Client: What surface of the target does the binder cover?

Consultant: A mostly helical patch, with an adjoining loop, on the transcriptional regulatory protein DegU from Bifidobacterium bohemicum. The sequence may be just one domain of the protein.

Client: The binder is a nanobody, numbered sequentially along its chain.

This is the target: MRTPQLIAAIHSVAQGDAILTPRVTRQVIERGVPRALPAAQREHIRALFSTLSPREADIARLIADGLSNAEIADRLVIQQASVRRNVSRILAKLGLRDRVQIAVEWYRSGM

This is the starting design: QVQLQESGGGLVQPGGSLRLSCAASGTLSSIKLMGWYRQAPGKERELVASILSNGSPLYAESVEGRFTISRDNVKNTLYLQMNSLKPEDTAMYYCRDIASGSWGQGTQVTVSS

Modelled complex:
Amino acid sequence: MRTPQLIAAIHSVAQGDAILTPRVTRQVIERGVPRALPAAQREHIRALFSTLSPREADIARLIADGLSNAEIADRLVIQQASVRRNVSRILAKLGLRDRVQIAVEWYRSGM
Amino acid sequence: QVQLQESGGGLVQPGGSLRLSCAASGTLSSIKLMGWYRQAPGKERELVASILSNGSPLYAESVEGRFTISRDNVKNTLYLQMNSLKPEDTAMYYCRDIASGSWGQGTQVTVSS
């Protein structure tokens, strides 16, 4: 089942019981971002994303594309530990709680 | 180039309030995006709140509902009103012109009983 199972998966990830897969991440974005934000709000979020280093921006984009840490590490030819460190820095720079929010904010800003 | 000077930090008890100010040397209205960041010992410097030139704010989840960012383009001053302060809000607070990347010197906020 699509929606109830998706909600359960989000709940599990939020409580630390599971890790959000790339496929589930994409489904969350498609169903959880109902409308384009007003232009000023989009500009605000895009300006915040511009504070990321080039590496951090690449990782944020790949998270928004639904890639796992392992896939990101392989794509960028870096260690998974480095990916995790960069995600932590992205979260701090953007004031976000978890990697799902990175994908949501990326999508809401129309990047 | 913009120079930034923070003030208003200090020692406060839990549940208390402080108002931080950031004086800008240039015309604040020409600065697209301003923000407040904080850094506790041993942690990354993290965004607390940001505000566009048109006054539109955005807040970190950890401070939503407790902190209010504002800007006064006539006085060239950025503000952070911090209410219901908690020990975990203890940090050095920095004003930033996010567009240019310029930082202020920081002002210490300590929340302790």

Consultant: Every structure and every effect on binding here is computed, not measured, and reflects how a structure prediction model rates the interface. Each mutant is compared with the reference, the best design so far.

Client: What does Leu52→Ala, in the binder's CDR2, do?

Consultant: Predicted affinity rises sharply. The starting design has no reliable pose, whereas the mutant settles with Ala52 just grazing the target's His44. So light a contact suggests that the gain comes from removing an awkward leucine side chain. The mutant becomes the reference.

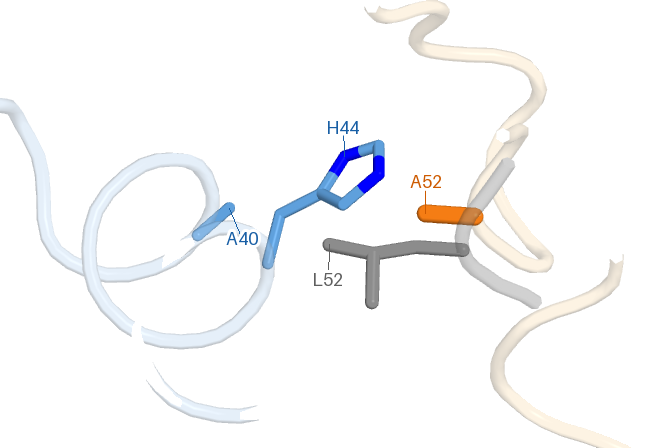
Leu52→Ala is shown near the target's Ala40 and His44, with the old side chain gray, the new one orange and target residues blue. In every panel, a dashed line is a polar contact in that particular model; the discussion ignores those that don't recur across predictions.

Client: And Arg96→His, in CDR3?

Consultant: That mutant is a far poorer predicted binder. Arg96 only brushes the target's Thr51, yet with histidine the model cannot place the nanobody confidently. That faint contact does not explain the loss.

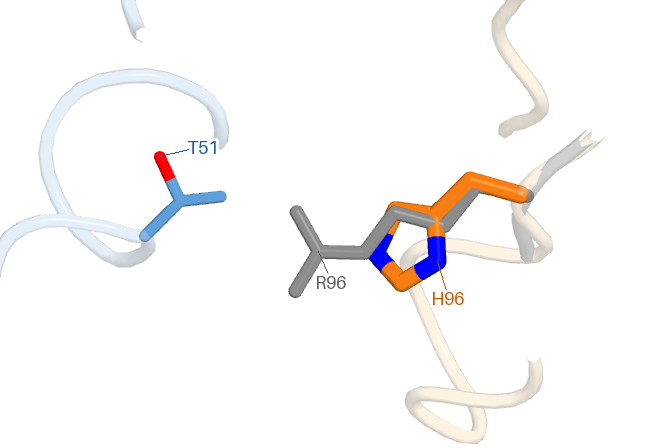
Arg96→His is laid onto the earlier design's pose, beside the target's Thr51.

Client: How does Ser50→Gly fare in CDR2?

Consultant: It is far inferior by the score. Ser50 hydrogen-bonds to the target's His44, and the glycine mutant has no dependable pose. Glycine removes the hydroxyl and loosens the backbone, and either could matter.

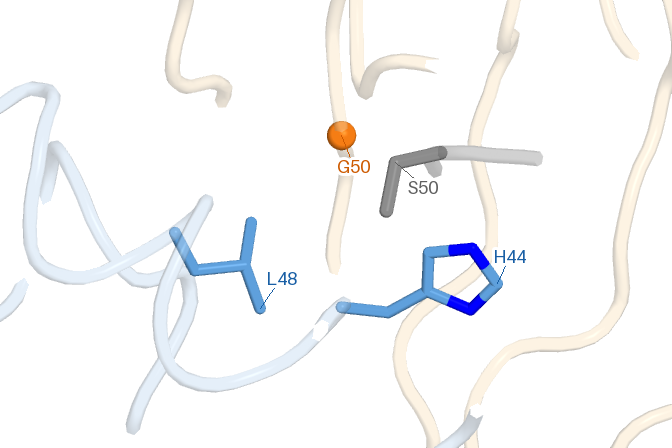
Ser50→Gly is shown with the target's His44 and Leu48.

Client: What about Ile98→Ser, in CDR3?

Consultant: Predicted affinity falls steeply. Ile98 lightly touches the target's Ala47, Leu48 and Thr51, while serine leaves the binding position uncertain. A small polar residue may be a poor cover for this largely nonpolar spot.

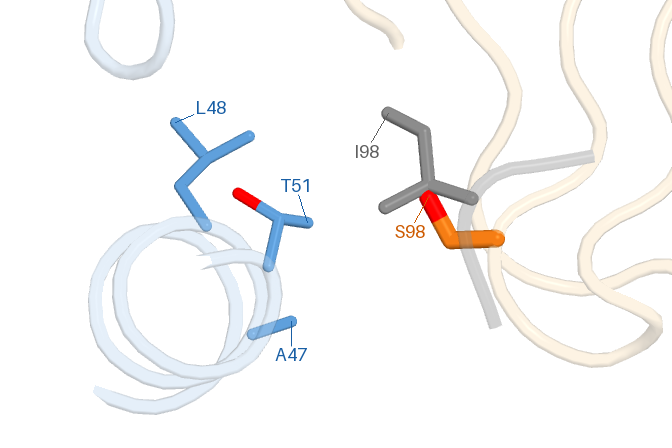
Ile98→Ser is overlaid on the earlier design's pose, with the target's Ala47, Leu48 and Thr51.

Client: What happens with Ala52→Tyr?

Consultant: It is predicted to be deleterious. Where alanine grazes the target's His44, tyrosine packs against Glu43, His44 and Ala47. The binder's Leu33 also gains packing on the target's Leu48, and its Ser56 a backbone hydrogen bond to His44. The contacts do not account for the drop, so a larger footprint is no guarantee of a better design.

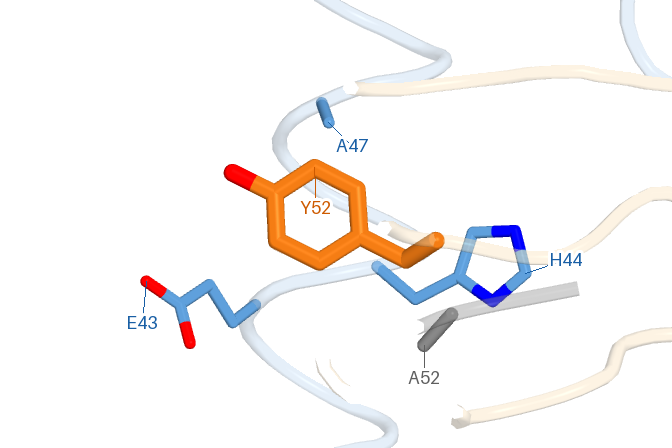
Ala52→Tyr is shown with the target's Glu43, His44 and Ala47.

Client: And Ser50→Trp?

Consultant: The mutant is a much poorer predicted binder. Serine's hydrogen bond to the target's His44 gives way to a complex with no trustworthy pose. A bulky indole probably cannot fit where a small hydroxyl sits.

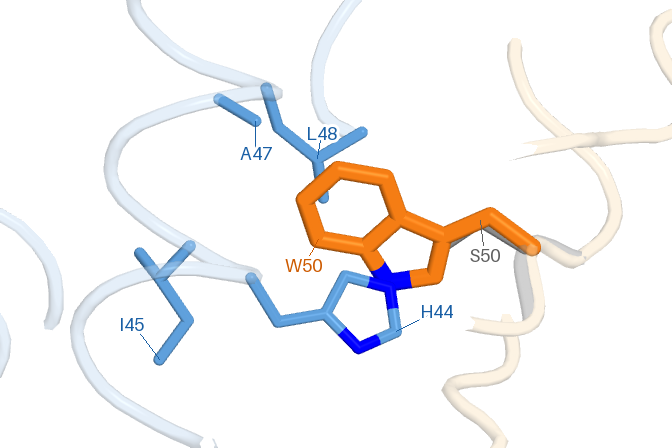
Ser50→Trp is laid onto the earlier design's pose, near the target's His44, Ile45, Ala47 and Leu48.

Client: How does Ser56→Phe, also in CDR2, compare?

Consultant: It is inferior by the score. Ser56 lies at the edge of the target's His44, while phenylalanine packs on Gln41 instead. Trading a small polar group near the histidine for a ring against glutamine seems a poor exchange.

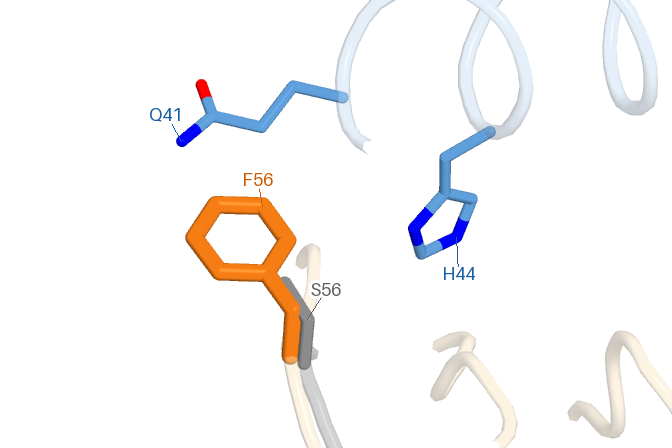
Ser56→Phe is shown with the target's Gln41 and His44.

Client: What comes of Leu58→Asn in the same loop?

Consultant: Predicted affinity falls a long way. Leu58 rests against the target's His44 and Leu48, and with asparagine no convincing pose emerges. The two side chains are similar in size, which points to the loss of hydrophobic character.

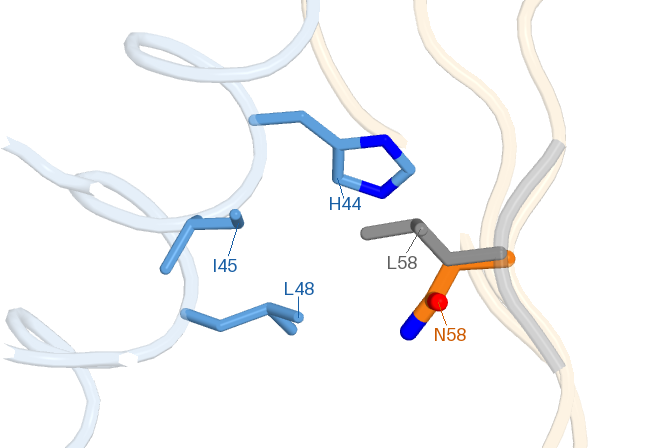
Leu58→Asn is shown with the target's His44, Ile45 and Leu48.

Client: And Ser50→Thr?

Consultant: That is predicted to be strongly deleterious. Threonine has a hydroxyl that could in principle replace serine's bond to the target's His44, but the mutant has no reliable pose. Its extra methyl may crowd the site or turn the hydroxyl away.

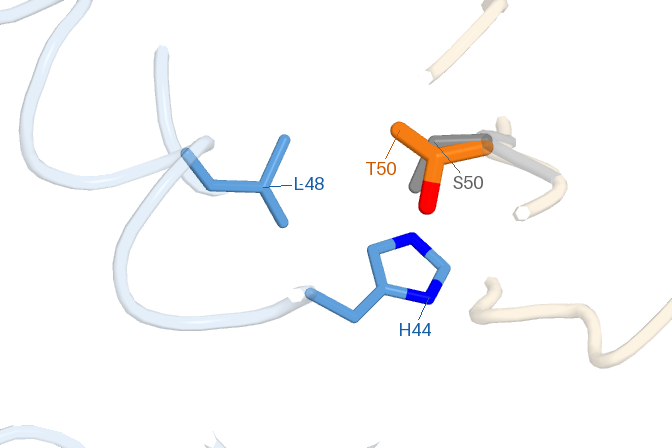
Ser50→Thr is overlaid on the earlier design's pose, with the target's His44 and Leu48.

Client: What does Leu33→Met do in CDR1?

Consultant: It gives a poorer predicted binder. Leucine packs on the target's His44, and methionine keeps that contact while reaching Ala47 too. The contacts offer no clear reason, though a more flexible side chain may cost more to hold in place.

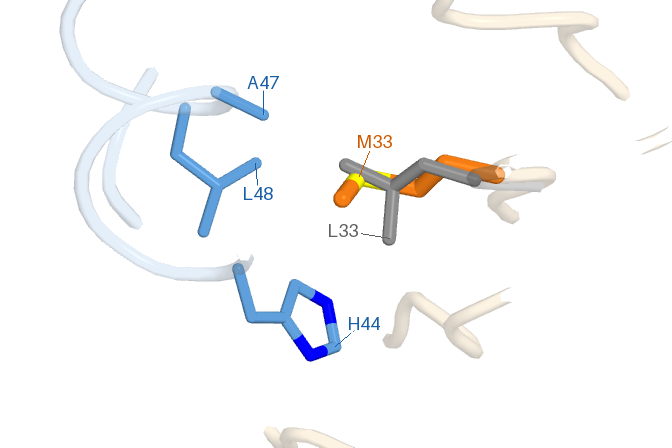
Leu33→Met is shown with the target's His44, Ala47 and Leu48.

Client: How about Ala52→Val?

Consultant: By the score it is far inferior. Alanine's light touch on the target's His44 is replaced by an unresolved pose. Size alone cannot be the reason, since the larger tyrosine keeps a pose. Branched aliphatic side chains, valine and leucine alike, may fit especially badly here.

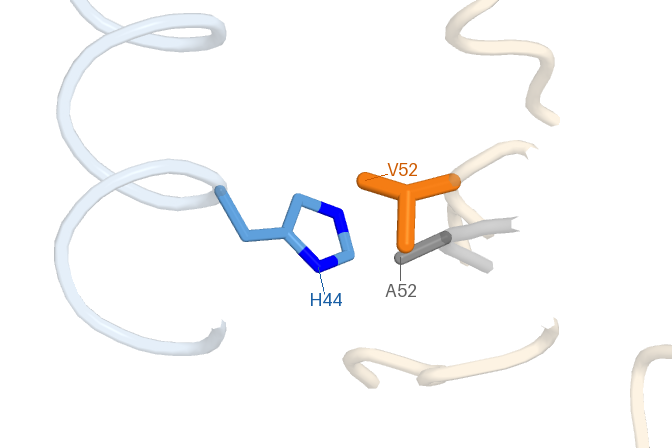
Ala52→Val is shown beside the target's His44.

Client: What is the effect of Pro57→Thr, in CDR2?

Consultant: Predicted affinity rises. Both residues merely skim the target's His44, and the differences lie elsewhere. The binder's Leu33 now packs on the target's Ala47, its Ala52 packs on His44, and its Asn54 hydrogen-bonds to the backbone of Ala40. Meanwhile the binder's Glu44 loses its packing on the target's Arg89. Removing proline's backbone constraint plausibly lets the loop sit more snugly. This mutant, carrying Ala52 and Thr57, is the new reference.

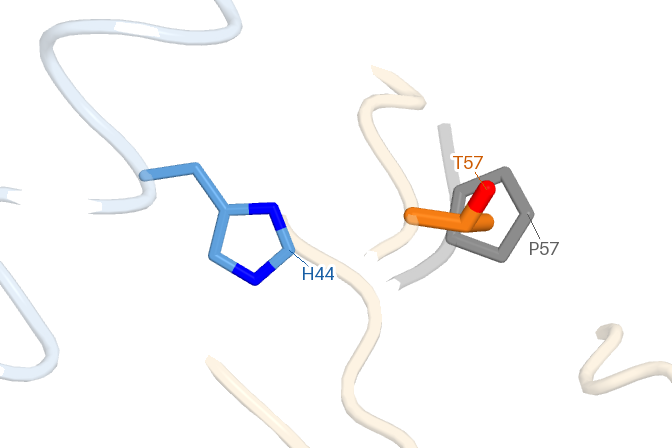
Pro57→Thr is shown beside the target's His44.

Client: And Ser50→Arg on that reference?

Consultant: It is a far poorer predicted binder. Ser50 still hydrogen-bonds to the target's His44 in the reference, and arginine yields no credible pose. Arginine can donate hydrogen bonds, but it is probably too long for this position and brings a charge as well.

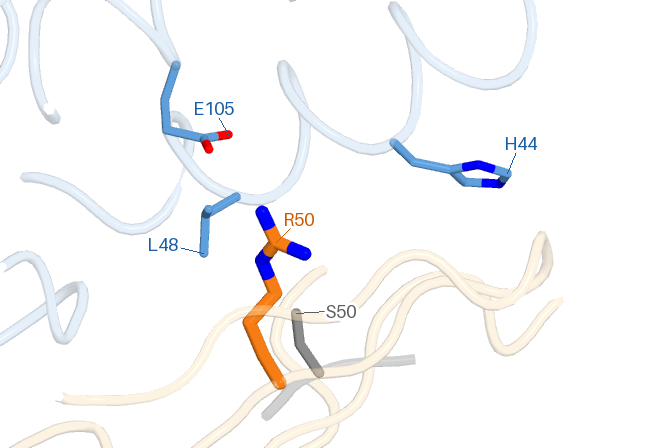
Ser50→Arg is shown with the target's His44, Leu48 and Glu105.

Client: Where does Ser56→Trp come out?

Consultant: Far below the reference in predicted affinity. Ser56 now packs on the target's Ala40 and His44, and makes both backbone and side-chain hydrogen bonds to His44. With tryptophan the model finds no firm placement, perhaps because the ring disrupts that close polar fit.

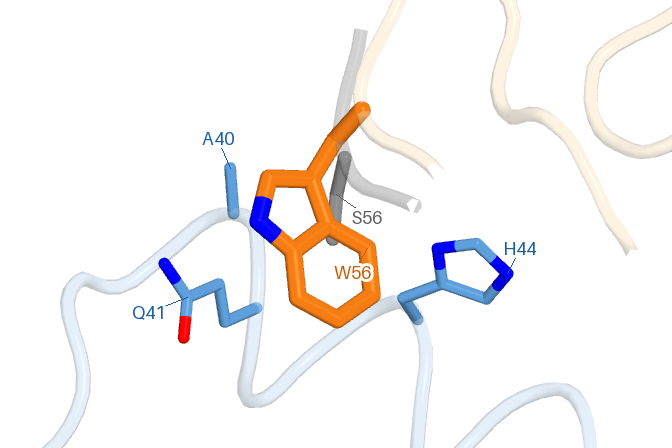
Ser56→Trp is shown with the target's Ala40, Gln41 and His44.

Client: And Ser56→Tyr?

Consultant: That substitution is predicted to be highly deleterious. Serine's packing and hydrogen bonds around the target's His44 again give way to an uncertain pose. Tyrosine carries a hydroxyl, but much farther from the backbone. Together with phenylalanine and tryptophan, it suggests that aromatic bulk does not suit this position.

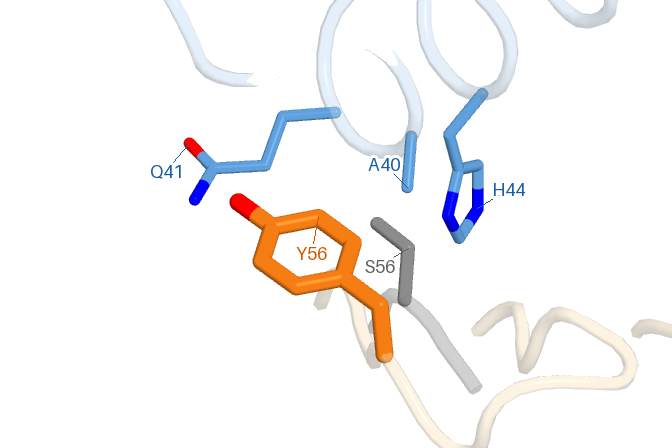
Ser56→Tyr is shown with the target's Ala40, Gln41 and His44.

Client: What does Leu58→Phe do?

Consultant: The mutant is superior by the score. In this reference Leu58 packs on the target's His44 and Ile45, whereas phenylalanine packs on His44 and Leu48. The binder's Asn54 loses its hydrogen bond to the backbone of the target's Ala40. A broad nonpolar ring may cover the histidine and leucine well enough to outweigh that, which also fits the result with asparagine. Phe58 joins Ala52 and Thr57 in the reference.

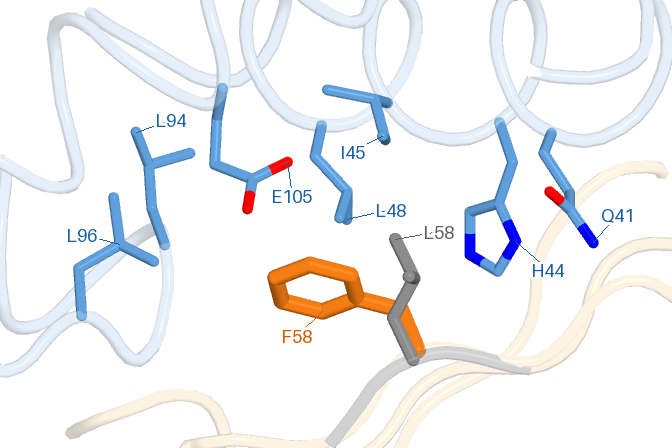
Leu58→Phe is shown with target residues including His44, Ile45 and Leu48.

Client: How does Ser50→Asp fare?

Consultant: Predicted affinity drops sharply. Serine's hydrogen bond to the target's His44 is in place beforehand, but aspartate leaves no well-defined pose. Although a carboxylate can pair with histidine, this site seems to need a small, neutral, precisely placed hydroxyl.

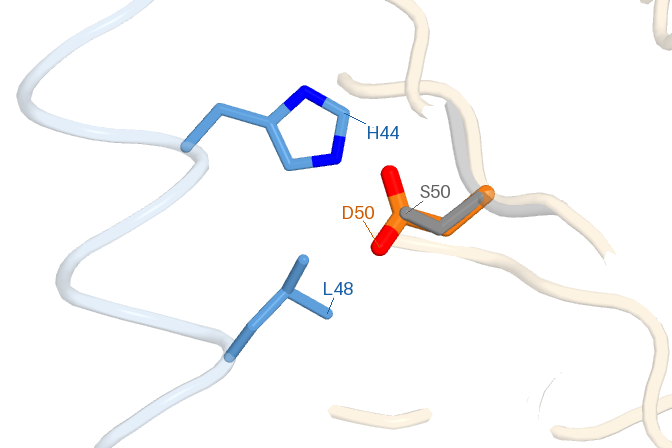
Ser50→Asp is laid onto the earlier design's pose, with the target's His44 and Leu48.

Client: Which design is best overall?

Consultant: The one combining Leu52→Ala, Pro57→Thr and Leu58→Phe, all in CDR2. It is a far better predicted binder than the start, though its modelled interface is only moderately confident, and whether it really binds is unknown.

Its sequence is: QVQLQESGGGLVQPGGSLRLSCAASGTLSSIKLMGWYRQAPGKERELVASIASNGSTFYAESVEGRFTISRDNVKNTLYLQMNSLKPEDTAMYYCRDIASGSWGQGTQVTVSS

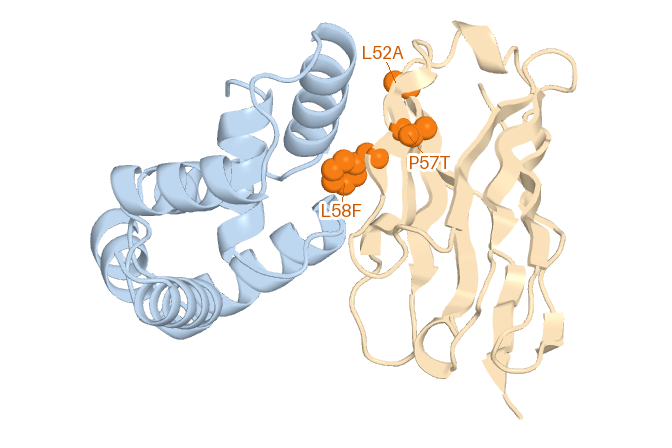
The whole final complex is shown with the target pale blue, the binder pale orange and the side chains that differ from the start as orange spheres.

Client: So what does this target want from a binder?

Consultant: The predictions favor a close fit around the target's His44 and its helical neighbors Ala47 and Leu48. On the binder, that means serines at 50 and 56 to hydrogen-bond to the histidine, a small alanine at 52, and nonpolar packing from Leu33 and Phe58. Threonine is preferred to proline at 57, apparently for its effect on the loop. Arg96 and Ile98 are worth keeping despite their light contacts, although each is compared with only one alternative.

The binder's framework holds a second patch. Glu46 packs on the target's Ala92, while Leu47 packs on Leu48 and Leu94 and forms a backbone hydrogen bond with Ala92. The binder's Ala60 rests on the target's Gly95, and Glu61 makes a backbone hydrogen bond with Gly95, a salt bridge with Arg97 and a hydrogen bond with Gln101. No mutant varies these framework positions, so their importance is inferred from the modelled structure alone.

In the binder, the predictions argue against replacing Ser50, even with threonine, and against aromatic rings at 56, leucine, valine or tyrosine at 52, and methionine at 33. They also disfavor swapping the hydrophobic side chains at 58 and 98 for polar ones. Added bulk helps only at 58, and elsewhere around the target's His44 the predictions favor the smaller, closely fitting side chains.